An exposed patch of aromatic rings mixed with charged side chains poses a double problem for a binder, which must cover nonpolar surface while accommodating groups that are well solvated by water. A largely helical site on a bacterial Restriction system protein Mrr-like N-terminal domain-containing protein presents this problem to an antibody Fv.

The target sequence is: MIKREELQDWVIAALKESGGSASIAEVARHIWINHENDLLASGELFFTWQYDMRWACTRLRERNIVQAAAESKRGIWTLSRL

The starting Fv is: VH: QVQLVQSGAEVKKPGASVKVSCKASGYTFTDYAMHWVRQAPGQGLEWMGYIYPKTGKAKYNEKFKGKATMTSDTSASTAYMELSSLRSDDTAVYYCARQDIIENIIDYWGQGTTVTVSS VL: DIVMTQSPSTLSASVGDRVTITCKASQSLHGTYAWYQQKPGKAPKLLISDGGERASGVPSRFSGSGSGTEFTLTISSLQPDDFATYFCQQLADGIVTFGQGTKLEIK

Folding the sequences together gives this model.
Amino acid sequence: MIKREELQDWVIAALKESGGSASIAEVARHIWINHENDLLASGELFFTWQYDMRWACTRLRERNIVQAAAESKRGIWTLSRL
Amino acid sequence: QVQLVQSGAEVKKPGASVKVSCKASGYTFTDYAMHWVRQAPGQGLEWMGYIYPKTGKAKYNEKFKGKATMTSDTSASTAYMELSSLRSDDTAVYYCARQDIIENIIDYWGQGTTVTVSS
Amino acid sequence: DIVMTQSPSTLSASVGDRVTITCKASQSLHGTYAWYQQKPGKAPKLLISDGGERASGVPSRFSGSGSGTEFTLTISSLQPDDFATYFCQQLADGIVTFGQGTKLEIK
Repeated sequence: MIKREELQDWVIAALKESGGSASIAEVARHIWINHENDLLASGELFFTWQYDMRWACTRLRERNIVQAAAESKRGIWTLSRL
Repeated sequence: QVQLVQSGAEVKKPGASVKVSCKASGYTFTDYAMHWVRQAPGQGLEWMGYIYPKTGKAKYNEKFKGKATMTSDTSASTAYMELSSLRSDDTAVYYCARQDIIENIIDYWGQGTTVTVSS
Repeated sequence: DIVMTQSPSTLSASVGDRVTITCKASQSLHGTYAWYQQKPGKAPKLLISDGGERASGVPSRFSGSGSGTEFTLTISSLQPDDFATYFCQQLADGIVTFGQGTKLEIK
């Protein structure tokens, strides 16, 4: 079954494929298009994945993989330069 | 154009069941979730649950587990909500409402179905 | 469970007034929120979606803002068509929660 940690990888992939930056809706679209079958086969994650995706971004910000909210436009997620 | 057209008003006695339909048009029925929301007279909106027609999976508000049953017929682009063991406090307008899975928003509502439960 | 509390419950205002309706969620920092308008005998209508985006056909005098657990709907200059009941809504953790509603009445 798909776990919350896998959502972090999916967010990273979505941002990379969007040139390093994307809106929340664009990330959600990328995850749905690429992982729909995994989500449909999941238990509760099918119902909660948009919420868990947003928490995944928070975890990525804590890890400095995604830019802090203060450094980004509202509603835009941006990969950090390392 | 997105339309959600619900079945007509129902008058029921306590203990009976009612099944409300919601026929969708103007979009791919299986790509969107369908919510059910009720509104008792003079009251606010109460979420009952939703179904995802592509899989038939439903999630219920805990209050309505065992009371409401949500189904769909994908060949007819129609969602159904059935309430059992009706009581007078089930008198309400019942709405279907579509959720865009990607935008995560409930964007279109049916016209509502009035269910009156009286002896 | 998440409770959405709107304030005020009833608001009396005149045409041309600026009004603000506030919605507070009891928990959840990452839910998706929306605002709906409902007129008597009609289904609710989406006004504002997450991020403050207006739904199609919604006049620019309607705006939404907020983050975390507090969200606002602002009408910058009331028109006669705006007297209605307004509901906030949050979708979080697979659960939909509505506020109790705010009835906006003509003064």

Numbering runs sequentially along each chain. Binder residues are marked VH or VL, and unmarked residues belong to the target. All structures and outcomes come from a predictive model, with no measurement of binding.

At the outset, CDR-H2 covers Leu40, Phe46 and Phe47 and pairs lysines with Glu36 and Glu44. CDR-H3 meets Arg29, Trp32 and Gln50, while the VL loops face Tyr51, Arg54, Trp55 and Thr58. Each design is built on, and compared with, the best so far, called the incumbent.

The first design combines VL Leu29Pro and VL His30Tyr in CDR-L1, and is predicted to stabilize the complex. The histidine lay against Arg54 and Trp55 and hydrogen-bonded to Thr58. The tyrosine gives up that bond but spans all of these residues and Tyr51, which the proline only grazes. VL Ser28 now meets Tyr51, VL Thr32 rests against Arg54, and VL Gly94 forms a main-chain hydrogen bond with Phe47, although VL Asp50 loses its salt bridge to Arg54. A stiffer loop presenting a larger ring may explain the gain. Both substitutions are kept.

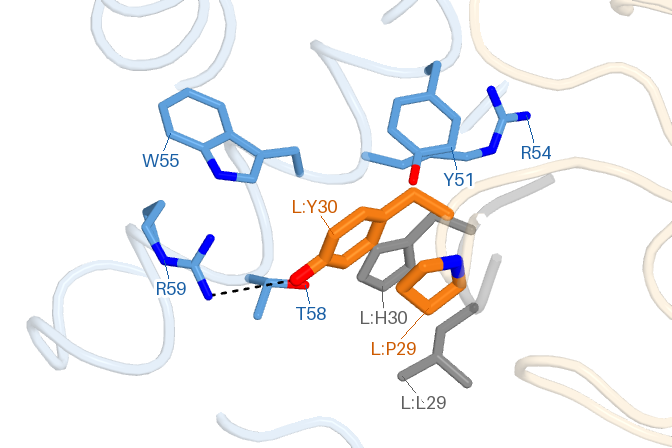
VL Leu29Pro and His30Tyr near Tyr51, Arg54, Trp55 and Thr58, with old side chains gray, new ones orange and target residues blue. Throughout, dashed lines are the polar contacts of just the one model drawn; only those that persist from model to model count as bonds in the text.

VL Thr32Ile, in the same loop, underperforms in silico and is dropped. Isoleucine leans on Arg54 as threonine did, and the VL Asp50 salt bridge returns, so the contacts offer no clear explanation. A small, neutral, polar group may be the better neighbour for this arginine.

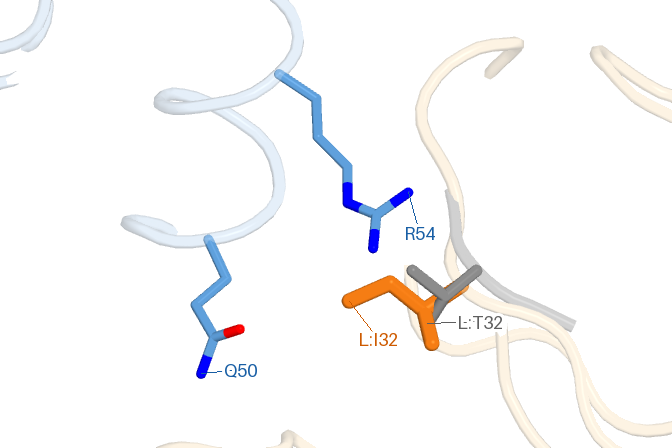
VL Thr32Ile beside Gln50 and Arg54.

The calculation favors VL Asp93Arg in CDR-L3, which enters the incumbent. The aspartate touched Tyr51 but placed its negative charge close to Asp52. Arginine keeps the Tyr51 contact and extends to Thr48, while VL Asp50 regains its bridge to Arg54. Relief of repulsion and added packing probably both contribute.

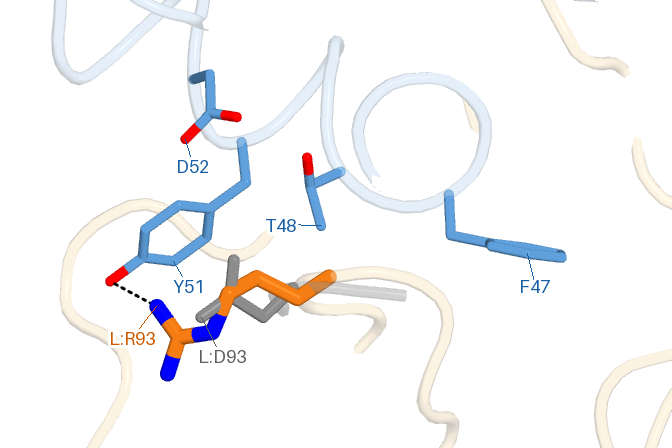
VL Asp93Arg with Thr48, Tyr51 and Asp52.

With VL Tyr30Asp, the Fv is far less likely to bind, by the model, and the tyrosine stays. No reliable arrangement of the complex emerges, so new contacts cannot be assigned. A short carboxylate presumably cannot replace a ring that covers Tyr51, Arg54, Trp55 and Thr58, even with a positive charge nearby.

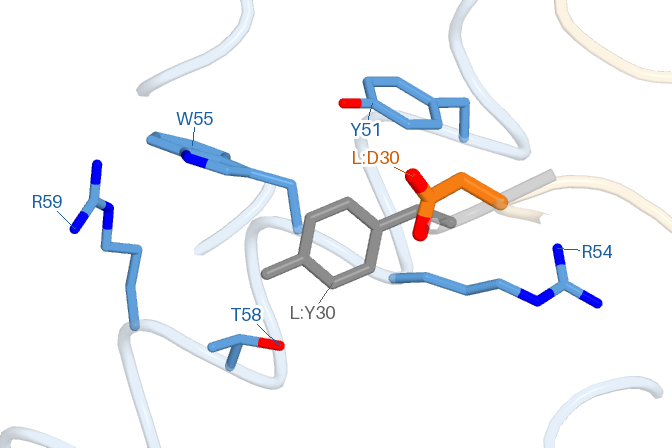
VL Tyr30Asp with Tyr51, Arg54, Trp55 and Thr58.

VH Thr55Val in CDR-H2 outperforms the incumbent in silico and is retained. Exchanging a hydroxyl for a methyl group turns a glancing contact with Leu40 into proper packing, plausibly a better match for an aliphatic partner. Elsewhere, VH Tyr52 gains contact with Trp32, and a salt bridge between VH Glu103 and Arg29 is lost.

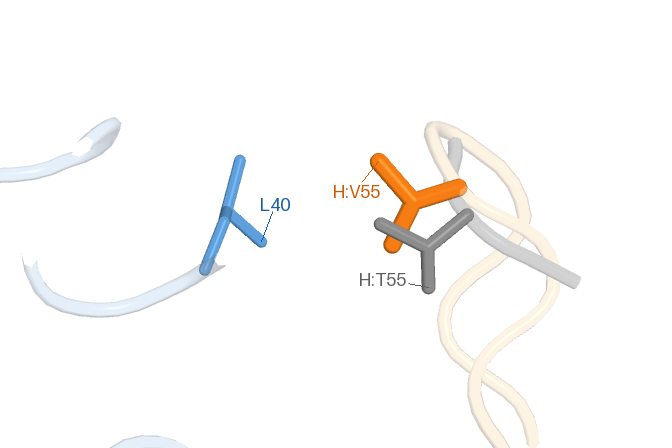
VH Thr55Val beside Leu40.

VL Tyr33Trp leaves the prediction essentially unchanged, and the incumbent stands. This CDR-L1 tyrosine only brushes Arg74, in a target loop, and tryptophan finds no lasting partner. The position appears peripheral to recognition.

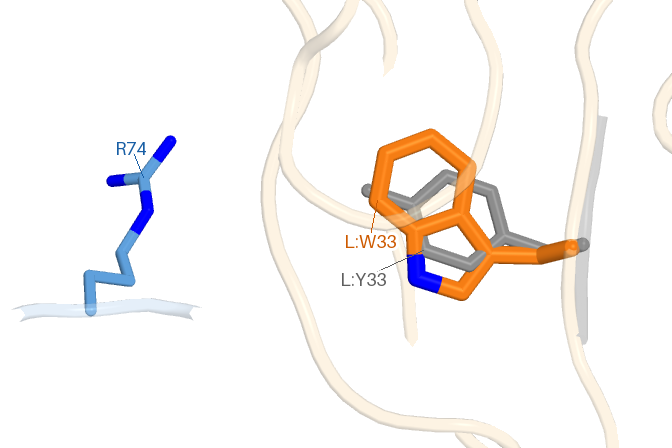
VL Tyr33Trp near Arg74.

Together, VL Pro29Trp and VL Arg93Phe are predicted to destabilize the complex severely, and neither is kept. Each new ring makes much the same contacts as its predecessor, with tryptophan skimming Tyr51 and phenylalanine lying on Thr48 and Tyr51. Around them, however, VL Ser28 loses Tyr51, VL Tyr30 loses Thr58 and VL Thr32 loses Arg54, while VH Lys57 gains a hydrogen bond to the Ser42 backbone. The pattern suggests a displaced CDR-L1, though this design cannot apportion the blame.

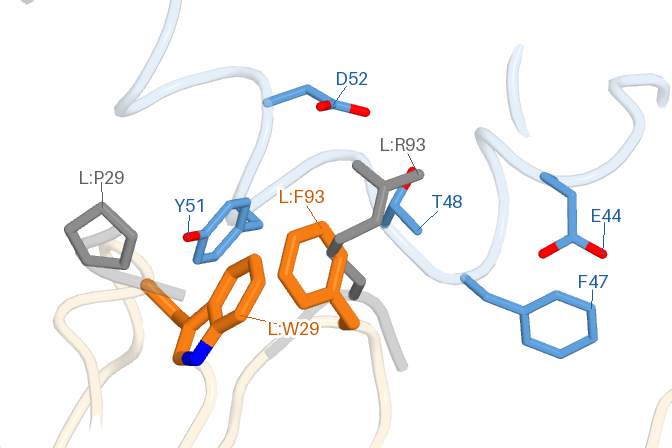
VL Pro29Trp and Arg93Phe with Thr48, Tyr51 and Asp52.

VL Gly94Phe in CDR-L3 is strongly disfavored by the calculation and is discarded. Glycine bonds to Phe47 backbone to backbone, whereas the variant cannot be placed on the target with confidence. That close approach may require the small size or conformational freedom of glycine.

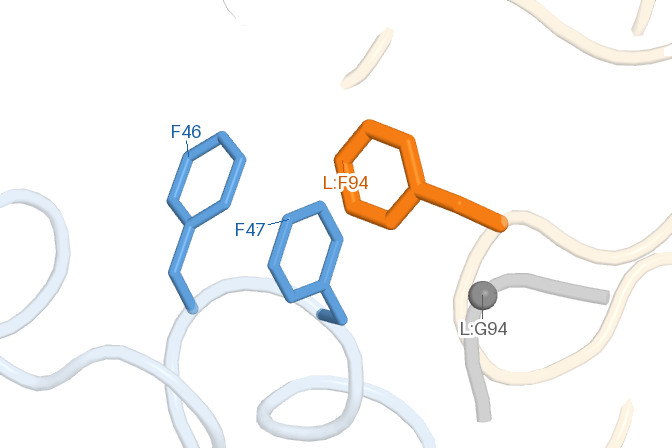
VL Gly94Phe near Phe46 and Phe47.

The design carrying VL Ser28Met underperforms by a wide margin in silico, so serine remains. Serine sat against Tyr51, but methionine makes no persistent contact. VL Tyr30 also parts from Thr58, VL Thr32 from Arg54 and VL Ala92 from Tyr51, although VH Lys57 gains the bond to Ser42. The longer side chain seems to disturb the seating of the VL loops.

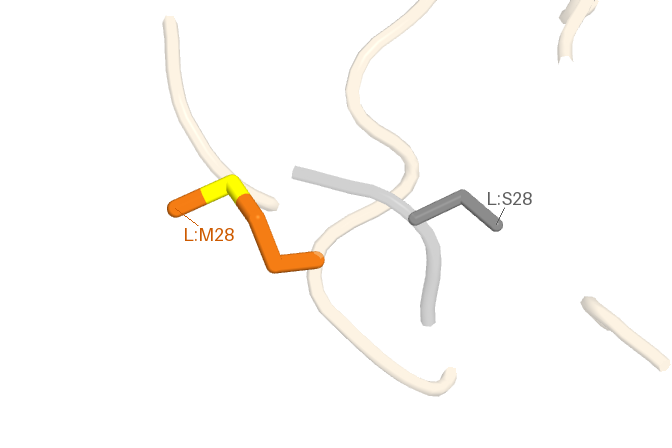
VL Ser28Met, with the old binder laid onto the new pose and no target residue close enough to draw.

VL Gly94Leu is predicted to destabilize the complex and is set aside. Leucine reaches Glu44 and Thr48, VL Arg93 forms a salt bridge with Glu44, and VH Ile101 meets Trp49. Yet the main-chain bond to Phe47 disappears, along with the contact between VL Ala92 and Tyr51. As with phenylalanine, a bulky side chain appears to cost more here than it supplies.

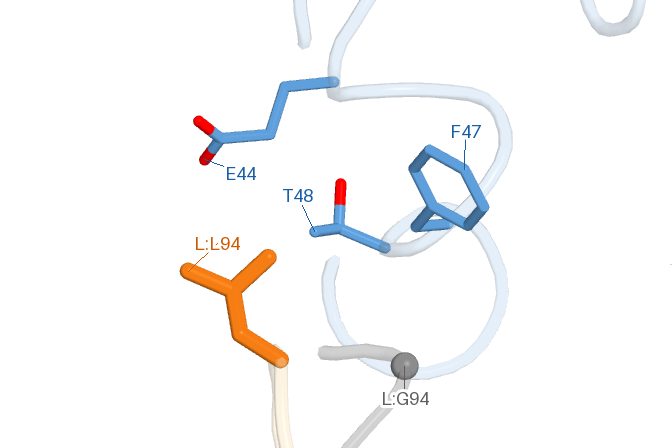
VL Gly94Leu with Glu44, Phe47 and Thr48.

By the model, VL Thr32Asp makes binding less likely, and threonine is retained. Simple packing on Arg54 becomes a salt bridge, and hydrogen bonds appear from VH Asn104 to Gln50 and from VL Tyr30 to Thr58. The backbone of VH Ile102, however, loses its bond to Gln50. That loss, or the cost of desolvating a carboxylate, may outweigh the gains. Taken with the isoleucine result, this suggests a preference for a small, uncharged polar residue.

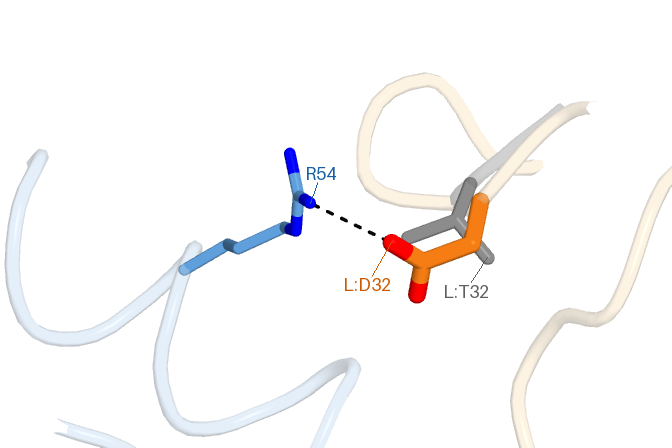
VL Thr32Asp beside Arg54.

The calculation strongly disfavors VL Tyr30Glu, leaving the incumbent in place. Glutamate holds on to Tyr51 but abandons Arg54, Trp55 and Thr58, and VL Ser28 and VL Thr32 lose their packing too. Both acids thus fare poorly here, which points to the broad aromatic face as the useful feature.

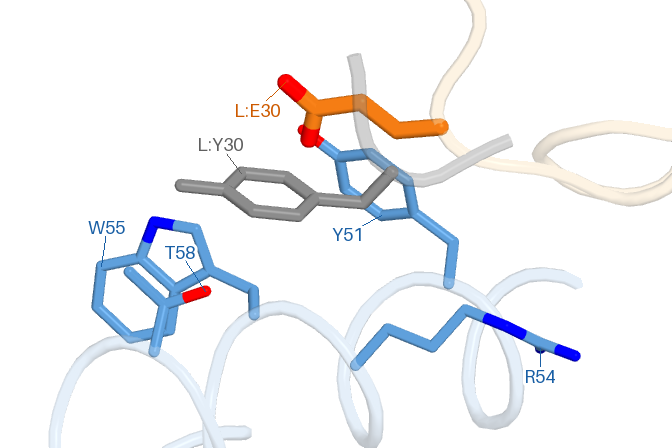
VL Tyr30Glu with Tyr51, Arg54, Trp55 and Thr58.

In CDR-H3, the pair VH Ile102His and VH Asn104His greatly underperforms in silico and is rejected. VH His102 preserves the Trp32 contact and the backbone bond to Gln50, but lacks the isoleucine's packing against Ala28 and Arg29. VH His104 touches Gln50 as asparagine did. Reduced coverage of the helix is a possible cause, but the two effects are not separated.

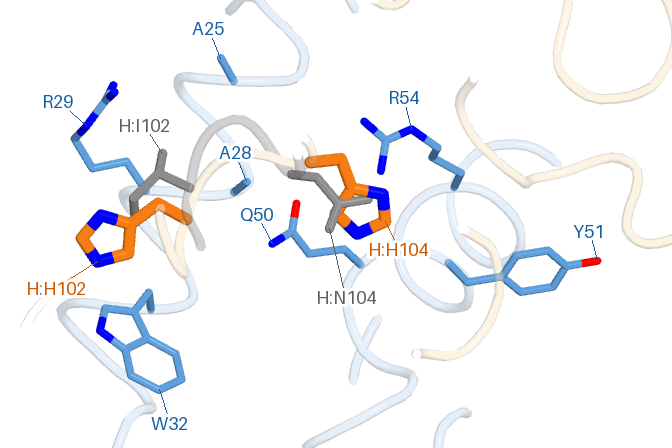
VH Ile102His and Asn104His with Ala28, Arg29, Trp32 and Gln50.

VH Ile102Tyr is about neutral in the calculation and is not adopted. The ring covers Ala28, Arg29 and Trp32 and adds Ala25, which VH Glu103 also reaches. In exchange, the backbone bond to Gln50 goes, as does the contact of VH Tyr52 with Leu40. Gains and losses apparently cancel.

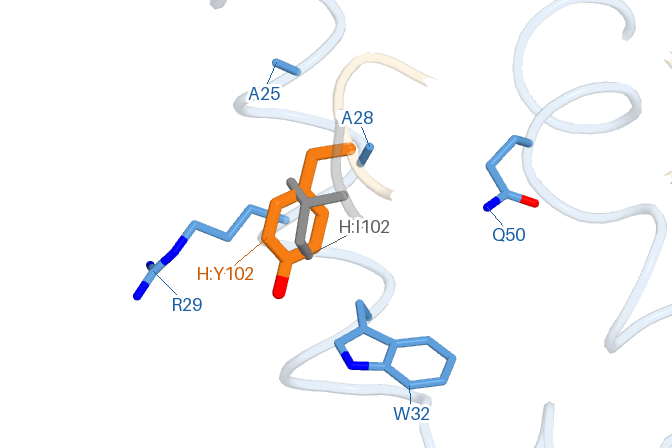
VH Ile102Tyr with Ala25, Ala28, Arg29, Trp32 and Gln50.

VL Pro29Leu, which restores the starting residue, is predicted to destabilize the complex greatly. Either side chain only grazes Tyr51, but with leucine the contacts of VL Ser28 with Tyr51, VL Tyr30 with Thr58 and VL Thr32 with Arg54 all vanish. The same losses accompanied tryptophan at this position. The reversion isolates a contribution from proline, probably in shaping the loop for its neighbours, and proline stays.

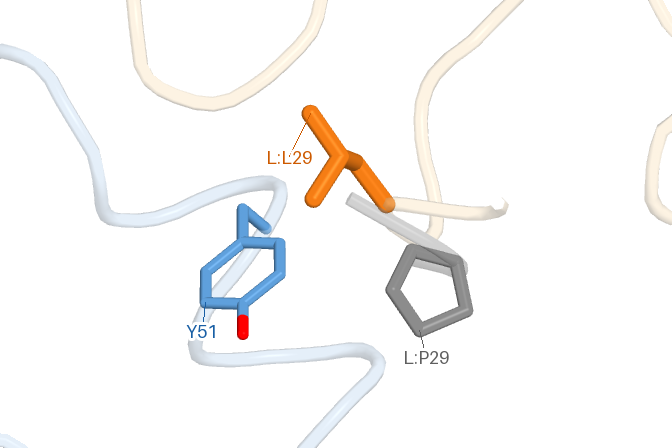
VL Pro29Leu near Tyr51.

A design combining VH Ala33Gly and VH Lys57Leu is more likely to bind, by the model, and becomes the incumbent. VH position 33, in CDR-H1, has no stable target contact before or after. In CDR-H2, lysine touched Phe46 and hydrogen-bonded to the Leu40 backbone, whereas leucine lies against both Phe46 and Phe47. VH Tyr52 also gains a hydrogen bond to Glu36. A nonpolar side chain plausibly suits the phenyl rings, though the glycine may contribute indirectly.

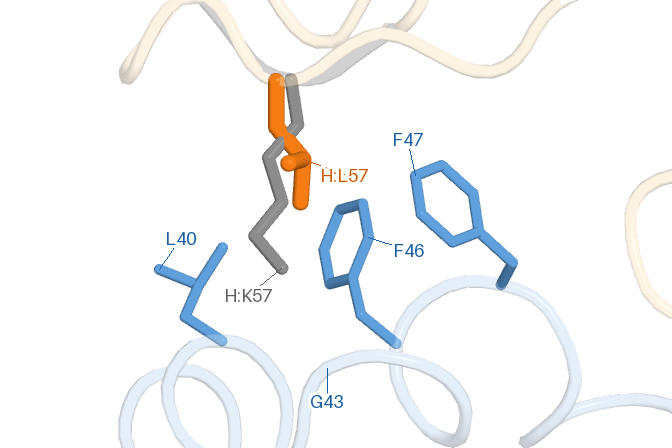
VH Lys57Leu with Leu40, Phe46 and Phe47.

VH Asp31Lys in CDR-H1 and VH Ile105Thr in CDR-H3 are jointly favored by the calculation, and both are carried forward. Neither position engages the target steadily in either form. The contacts therefore leave the gain unexplained, and it cannot be assigned to one substitution.

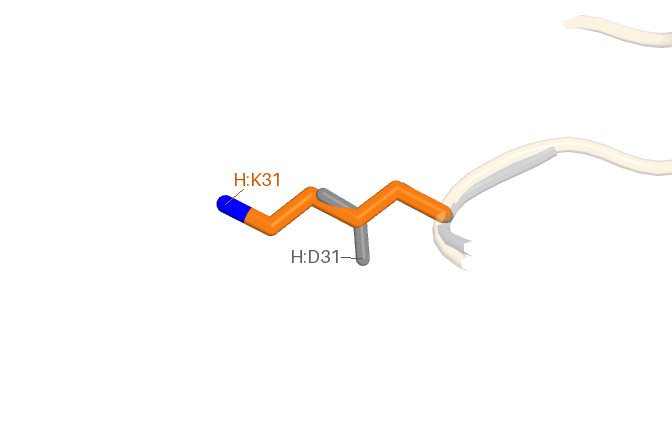
VH Asp31Lys, with no target residue close enough to draw.

This incumbent is the best design overall. It has a confidently modelled interface and far outperforms the starting Fv in silico. It carries VH Asp31Lys, Ala33Gly, Thr55Val, Lys57Leu and Ile105Thr, together with VL Leu29Pro, His30Tyr and Asp93Arg.

Its sequence is: VH: QVQLVQSGAEVKKPGASVKVSCKASGYTFTKYGMHWVRQAPGQGLEWMGYIYPKVGLAKYNEKFKGKATMTSDTSASTAYMELSSLRSDDTAVYYCARQDIIENTIDYWGQGTTVTVSS VL: DIVMTQSPSTLSASVGDRVTITCKASQSPYGTYAWYQQKPGKAPKLLISDGGERASGVPSRFSGSGSGTEFTLTISSLQPDDFATYFCQQLARGIVTFGQGTKLEIK

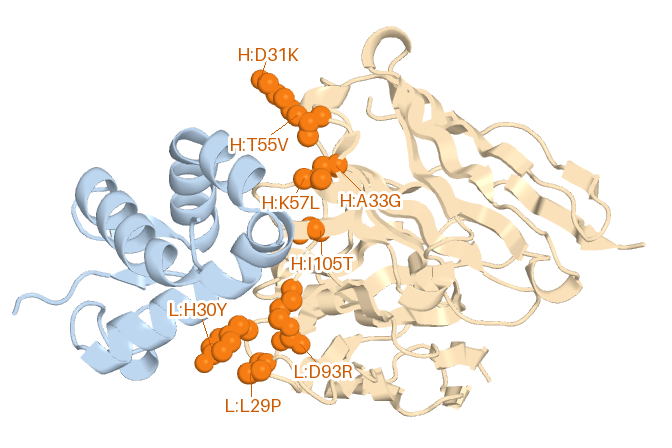
The final complex, with the target pale blue, the binder pale orange and side chains that differ from the start as orange spheres.

Against this target, the predictions favor broad nonpolar coverage with complementary charges alongside. In CDR-H2, that means aromatic VH Tyr50 and VH Tyr52 and aliphatic VH Val55 and VH Leu57 over Leu40, Phe46 and Phe47, with VH Lys54 and VH Lys59 paired to Glu36 and Glu44. In CDR-H3, VH Ile101 and VH Ile102 cover Trp32 while their backbones bond to Gln50, and tyrosine is tolerated at VH 102. On the VL side, the model prefers an aromatic ring at 30, proline at 29, small hydroxyl-bearing residues at 28 and 32, arginine over aspartate at 93, and glycine at 94.

The predictions argue against acids at VL 30, 32 and 93, bulk at VL 28 and 94, isoleucine at VL 32, and loss of the proline. In these designs, an added salt bridge or extra packing brings no computed advantage when it comes at the price of a backbone hydrogen bond to Phe47 or Gln50.